Q: The target is a DUF2383 domain-containing protein from Chondromyces, possibly just one domain of it: MAIMGNDKTVIDLLNELIELEYEAIEAYEAAVGRVEESRDRARIQGFLGEHLRQVRELCALVRQLGGEPASASDLKQMLKRGKVVIVGLFGDRPVLEAMKVNEAESERLHERIAARPGLPDAVRLVLRKHLATEHRHHDWIVDRLDAGAGLLRL

The starting design is a 73-residue minibinder: SEERKEEARYALRMGERVVRYSDNHANVLLVLLSFLVRFGVISREEAREMFESGDVSPEEALERLREFVRRLD

Modelled complex:
């Protein structure tokens, strides 16, 4: 059973996850502006809000462990500094594909951290809650891609 | 500008992720071609032709994006 002496390593992994989430948030902001189907856009807006909450929760975990959360020099600055880059040129299909990859990558990292021996139970519970959310996001995207004959425009 | 360079680096990271983690090669190619059009490396018409021809792989499109980003640095 791992010991609490791994807090620096857990903090580093949580900060890697925070940075991944900031990149996903930037992509979700752009996707909201580009996705044409209004029900899909509303769903993606909800996903964005859930990722914003996840980042706040991860930052709180890092502070509880005595670390400094990765700075999103960062969310505000990325949104103000420049155009948010997202793929929407050929319809919603490639946008949804990129989002699916973001969710899967976040899911994999959450799973890796949550499986560590000796992880504090409070941290593990938060990560498991995030995983349930990530699974729901991923499942919706997959179902939408599978059903979406009209998502591609050439 | 620094903003354009940051956008291009972000697009490259996304491109590398979709190539690595997606098994839908056609969707991956569309992601990459869209970035190339956005940054002016190719025109929209060129991207459509590249996609429809079947002659360009996701890996080839990713390398073109990588080369573009290198030139900005």
């Amino acid at each position: 059973m791992a010991i609490m002496g791994n807090d620096k390593t857990v903090i580093d992994l949580l900060n890697e996850l925070i940075e991944l989430e900031y990149e996903a948030i930037e992509a979700y902001e752009a996707a909201v502006g580009r996705v044409e189907e209004s029900r899909d856009r509303a769903r993606i807006q909800g996903f964005l809000g859930e990722h914003l909450r996840q980042v706040r929760e991860l930052c709180a975990l890092v502070r509880q462990l005595g670390g400094e959360p990765a700075s999103a020099s960062d969310l505000k600055q990325m949104l103000k500094r420049g155009k948010v880059v997202i793929v929407g040129l050929f319809g919603d299909r490639p946008v949804l594909e990129a989002m699916k990859v973001n969710e899967a990558e976040s899911e994999r990292l959450h799973e890796r951290i949550a499986a560590r021996p000796g992880l504090p139970d409070a941290v593990r519970l938060v990560l498991r809650k995030h995983l349930a959310t990530e699974h729901r996001h991923h499942d919706w995207i997959v179902d939408r891609l599978d059903a979406g004959a009209g998502l591609l425009r050439l | 500008s620094e903003e354009r360079k940051e956008e291009a680096r972000y697009a490259l990271r996304m491109g590398e992720r979709v190539v690595r983690y997606s098994d839908n090669h056609a969707n991956v190619l569309l992601v990459l071609l869209s970035f190339l059009v956005r940054f002016g490396v190719i025109s929209r018409e060129e991207a459509r032709e590249m996609f429809e021809s079947g002659d360009v792989s996701p890996e080839e499109a990713l390398e073109r994006l990588r080369e573009f980003v290198r030139r900005l640095d």

Where do they meet?

A: The target offers a hydrophobic loop, including Val84, Val85, Val87, Leu89 and Phe90, beside a helical surface where Pro94, Ala98 and Val101 lie among charged Glu23, Arg93, Glu97 and Glu105. The binder's first helix reaches both regions, its second spans the loop and the area around Pro94, and its third sits near Leu89, Phe90 and Leu154. All structures and binding changes here come from a model's predictions, not from measurements.

Q: The starting design is the current lead. Binder Val18 rests on target Ala98 and Val101, Ser34 on Val87 and Phe90, and Phe39 has no steady partner. What does V18I/S34L/F39Y do?

A: This candidate ranks far worse, and the model cannot place it reliably. Larger side chains at 18 and 34 may crowd the interface, but no single replacement can be blamed.

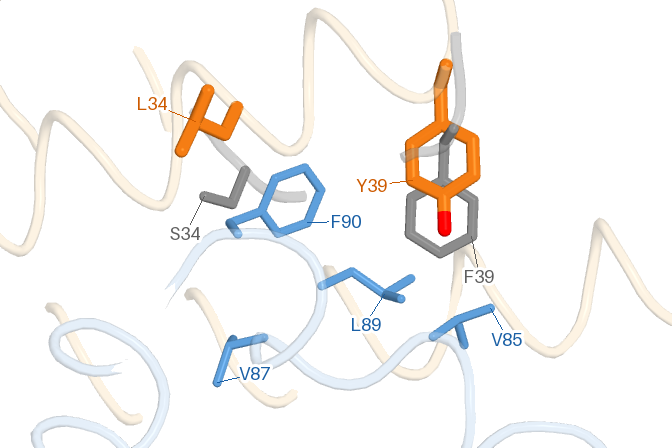
S34L and F39Y near target Val87 and Phe90, with old side chains gray, new ones orange and target residues blue. Throughout, dashed lines are the polar contacts of just the one model drawn; a bond that most other predictions lack is treated as absent in the text.

Q: What about E3W/E7F/R48A? Binder Glu3 has no lasting contact, Glu7 lies against target Val85, and Arg48 against Leu154.

A: It is expected to hurt badly, and no dependable complex emerges. The aromatic rings may be too bulky beside the target loop, or alanine too short at 48.

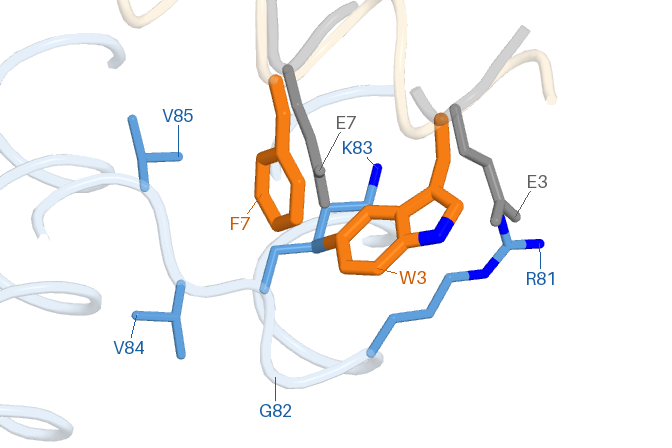
E7F and E3W beside the target loop from Arg81 to Val85.

Q: Binder Glu6 grazes target Arg81, Arg17 forms salt bridges with Glu23 and Glu105, and Arg48 meets Leu154. How does E6Y/R17L/R48Q fare?

A: It underperforms in silico. Tyr6 settles on target Arg81 and Leu17 on Val101 and Glu105, but the salt bridges vanish, Gln48 finds no partner and the binder shifts. The added packing apparently cannot cover those losses.

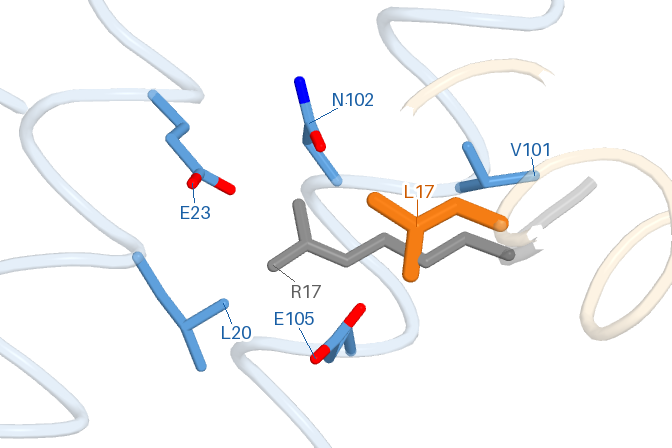
R17L with target Glu23, Val101 and Glu105.

Q: R17T/V18H/R44E changes that same arginine, the valine on target Ala98 and Val101, and binder Arg44, which hydrogen-bonds to the backbone of target Leu89. What happens?

A: It is predicted to be very harmful, leaving the binding geometry uncertain. Threonine cannot form salt bridges, histidine brings polarity to a nonpolar patch, and glutamate cannot donate a hydrogen bond. Any of these could contribute.

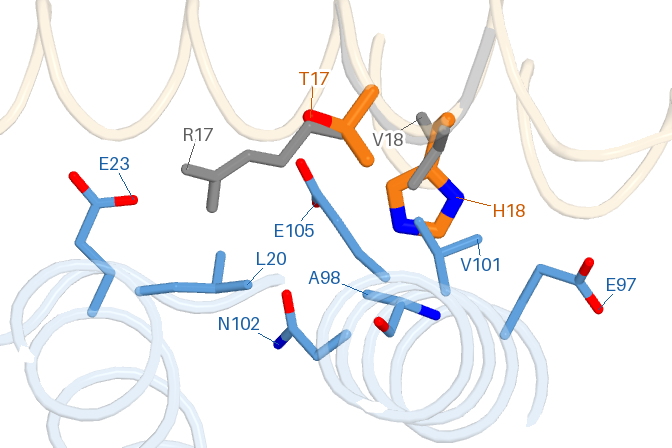
V18H and R17T, overlaid on the current lead's pose, near target Glu23, Ala98 and Val101.

Q: And E6V/R17E/L33A? Besides Arg17 with its salt bridges, it replaces binder Glu6 and Leu33, which only brush target Arg81 and Phe90.

A: It ranks much worse, with no trustworthy placement. Repulsion between the new glutamate and target Glu23 and Glu105 is a plausible cause.

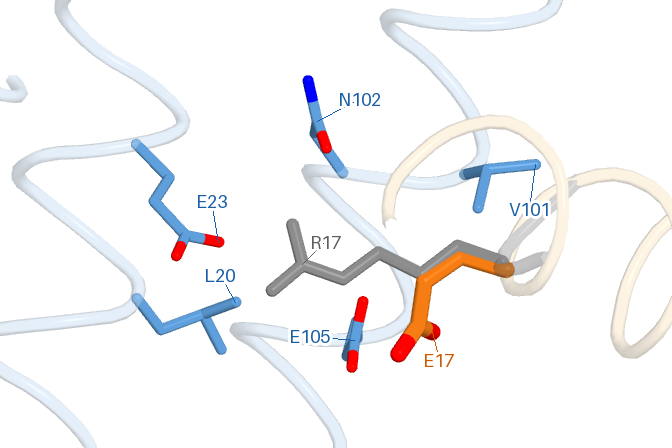
R17E, overlaid on the current lead's pose, with target Glu23 and Glu105.

Q: Binder Glu7 touches target Val85, Arg44 holds Leu89, and Arg48 touches Leu154. What comes of E7L/R44A/R48W?

A: It underperforms severely in silico, and the model settles on no clear arrangement. Losing Arg44's backbone hydrogen bond may matter, though contacts cannot confirm it. The current lead is still the starting design.

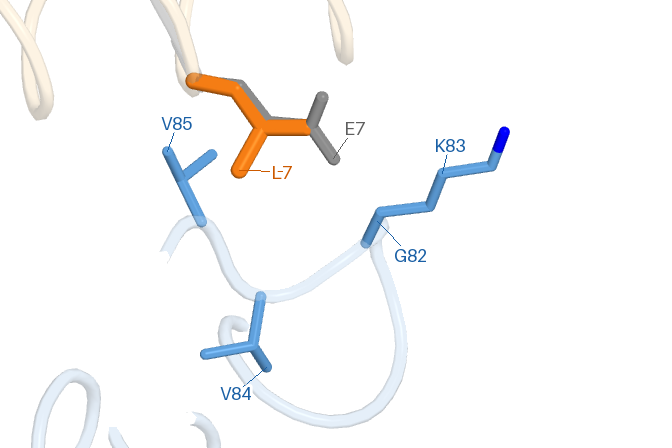
E7L, overlaid on the current lead's pose, beside target Val84 and Val85.

Q: In helix 2, binder Asn27 lies against target Arg93 and hydrogen-bonds to Glu97. Leu30 covers Phe90, Pro94 and Leu152, while Arg38 skims Val84 and Val85. How about N27D/L30K/R38F?

A: This is expected to help and becomes the current lead. Asp27 makes a salt bridge with target Arg93, Lys30 still reaches Phe90 and Pro94, and Phe38 covers Val84, Val85 and Val87. Together these probably outweigh the like charges now adjacent: Asp27 near target Glu97, and Lys30 near target Arg93.

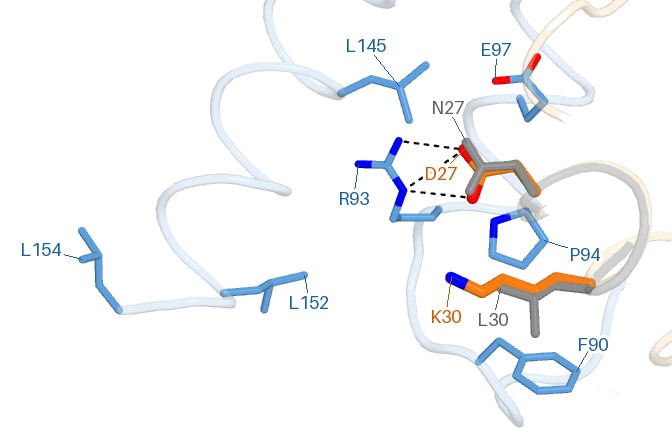
N27D and L30K with target Phe90, Arg93, Pro94 and Glu97.

Q: Binder Met14 hardly reaches target Ala98 and Asn102, and neither His25 nor Val28 has a steady contact. What does M14L/H25D/V28A do?

A: It ranks better, and all three replacements carry forward. Leu14 packs against target Ala98, Ala28 grazes Glu97, and Asp25 stays unengaged. Elsewhere, binder Asp23 gains a salt bridge with target Lys100, albeit close to Glu97. Leucine may fit the small nonpolar patch more snugly, but the credit is shared.

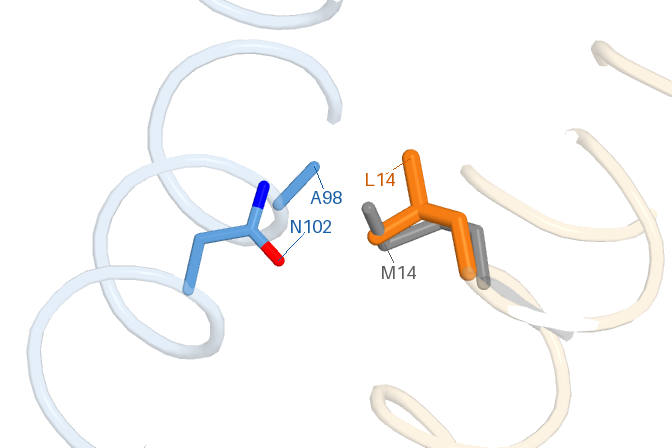
M14L beside target Ala98 and Asn102.

Q: Binder Glu7 now rests on target Val84, Lys30 on Phe90 and Pro94, and Phe38 on the three loop valines. What is predicted for E7L/K30G/F38Y?

A: It is expected to hurt a great deal. Leu7 moves to target Val85, Gly30 scarcely reaches its former partners, and Tyr38 keeps only Val84. The thinner packing is a likely cause, and glycine may also loosen the helix.

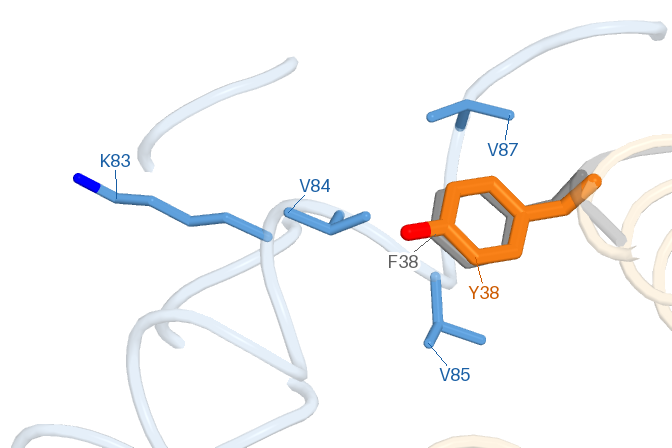
F38Y with target Val84, Val85 and Val87.

Q: Binder Arg17 now pairs with target Glu23, hydrogen-bonds to Asn102 and leans on Val101 and Glu105. Asn24 brushes Arg93 and Glu97, and Leu33 sits on Phe90. How does R17Q/N24S/L33A do?

A: It ranks far worse, without a credible docked structure. Losing the salt bridge and the cover over target Phe90 together could explain that.

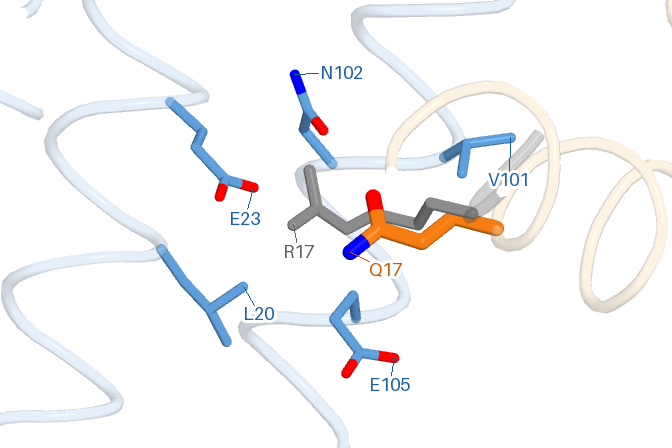
R17Q near target Glu23, Asn102 and Glu105.

Q: Binder Arg48 now lies along target Leu89. What about R48F alone?

A: It is predicted to be harmful. Phe48 touches both target Leu89 and Phe90, yet distant binder Tyr10 loses a hydrogen bond to the backbone of target Ala27, and binder Arg13 stops packing on target Glu23. A local gain may come at the expense of fit elsewhere.

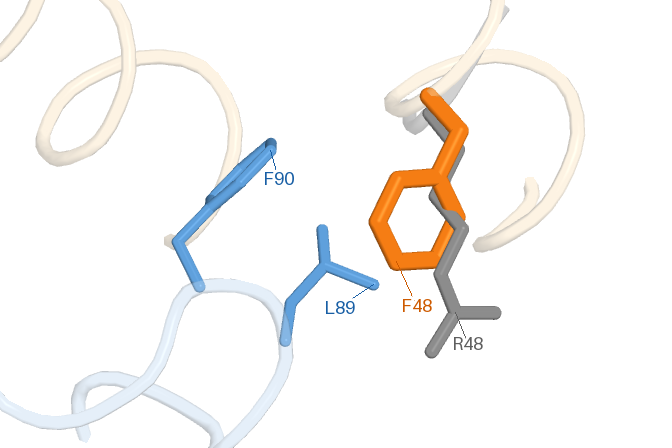
R48F with target Leu89 and Phe90.

Q: Binder Phe35 presses on target Val84 and Ile86. What does F35L bring?

A: It outperforms in silico and becomes the current lead. Leu35 only grazes target Val84, but binder Tyr21 gains packing on target Ala104 and a hydrogen bond to Glu105, and binder Val31 reaches target Glu97. Binder Tyr10 gives up some contacts. Perhaps the smaller side chain lets the binder sit better against the target helix.

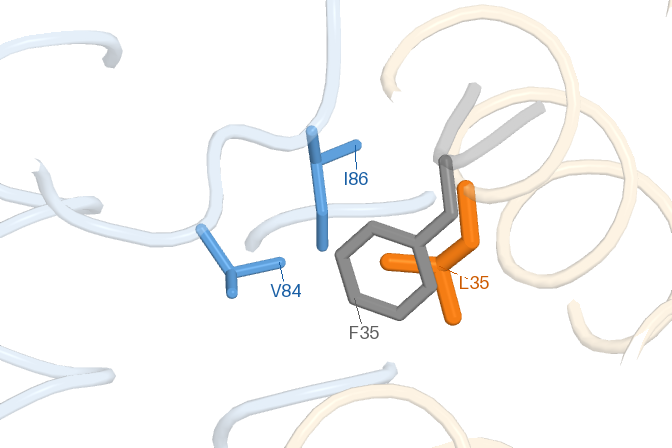
F35L beside target Val84 and Ile86.

Q: And F38H, where the binder's phenylalanine covers target Val84, Val85 and Val87?

A: It is predicted to be harmless but no advance, so Phe38 stays. His38 makes only faint contact with target Val85 and Val87. That suggests the phenylalanine's packing is dispensable here, and it may not explain the earlier gain.

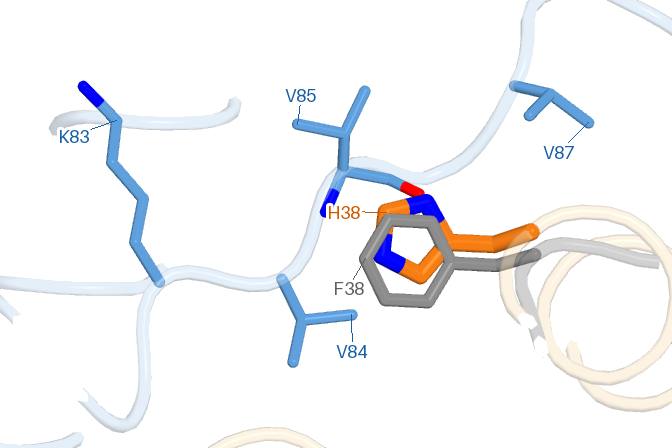
F38H with target Val84, Val85 and Val87.

Q: R17T/V18L/F51V alters the binder arginine paired with target Glu23, the valine on Val101 and the phenylalanine on Phe90. How does it rank?

A: Far worse. Leu18 and Val51 keep those partners and Thr17 hydrogen-bonds to target Glu105, but the salt bridge goes and the binder shifts. Its first helix loses contact with target Val84 and Ala98, which may account for the drop.

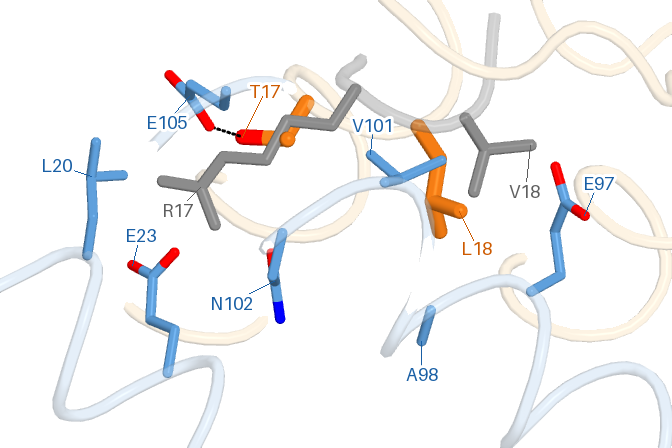
R17T and V18L near target Glu23, Ala98, Val101 and Glu105.

Q: What about R17Q/K30R/L35I? Binder Arg17 pairs with target Glu23, Lys30 lies on Phe90 and Pro94, and Leu35 skims Val84.

A: It ranks about the same and is not kept. Gln17 touches target Val101 and hydrogen-bonds to Glu105, Arg30 leans on Arg93, and Ile35 brushes Val85 and Leu89. The binder shifts, and its Glu7 gains a salt bridge with target Arg81, possibly compensating. Arg17 therefore seems replaceable in some combinations.

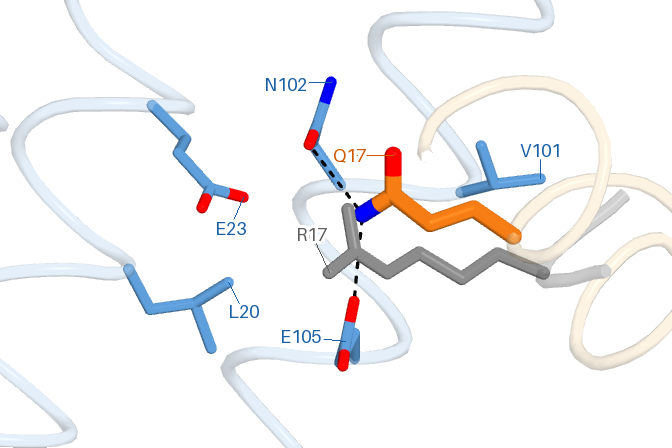
R17Q with target Glu23, Val101 and Glu105.

Q: Binder Glu3 and Glu6 just reach target Arg81, and Glu7 rests on Val84. What does E3A/E6K/E7Q do?

A: It makes no real difference in silico, so the current lead stands. Ala3 packs on target Arg81, Lys6 grazes it, and Gln7 meets Gly82 and hydrogen-bonds to the backbone of Lys83. This edge appears to tolerate different charges.

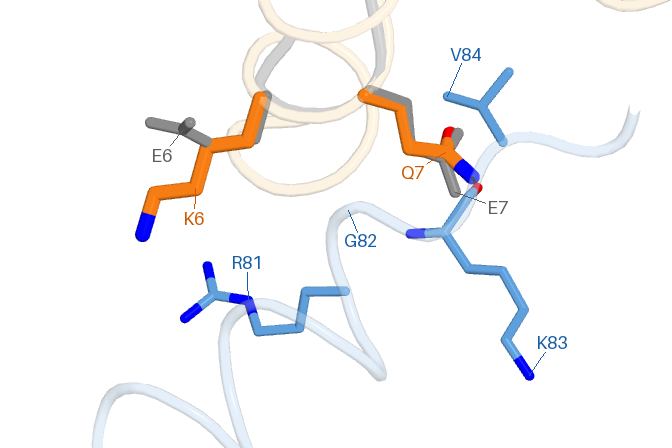
E7Q and E6K beside the target loop from Arg81 to Val84.

Q: Which design comes out best overall?

A: The one carrying M14L/H25D/N27D/V28A/L30K/F35L/R38F, which ranks far better than the start and has a confidently predicted interface: SEERKEEARYALRLGERVVRYSDNDADALKVLLSLLVFFGVISREEAREMFESGDVSPEEALERLREFVRRLD

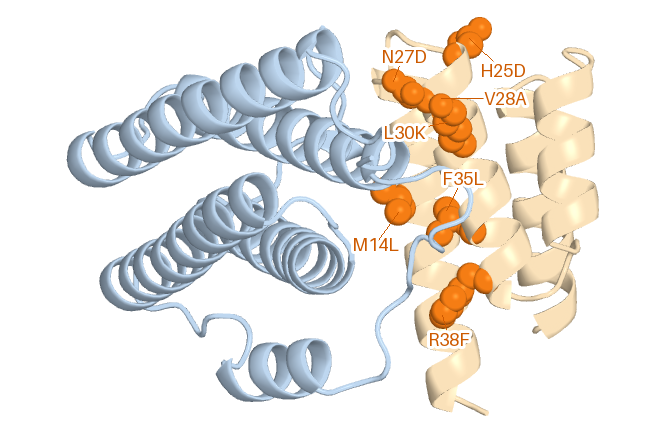
The final complex, with the target pale blue, the binder pale orange and side chains that differ from the start as orange spheres.

Q: What does this target want from a binder?

A: The predictions favor nonpolar packing bordered by matching charges. In binder helix 1, that means leucine at 14 on target Ala98, valine at 18 on Val101, and tyrosine at 21 along Val101 to Arg108. Binder arginines at 13 and 17 suit target Glu23, while aspartates at 23 and 27 suit target Lys100 and Arg93.

Around target Phe90, they favor a long side chain at binder position 30, leucine at 33 and phenylalanine at 51, with arginines at 44 and 48 on target Leu89. Beside the loop valines, leucine beats phenylalanine at 35, and either phenylalanine or histidine serves at 38.

More hydrophobic contact is not automatically better, so the predictions argue against phenylalanine at 48. They also disfavor large nonpolar residues at 7, extra bulk at 18, glycine at 30, alanine at 33 and most replacements of Arg17, though those warnings rest on candidates with several changes at once.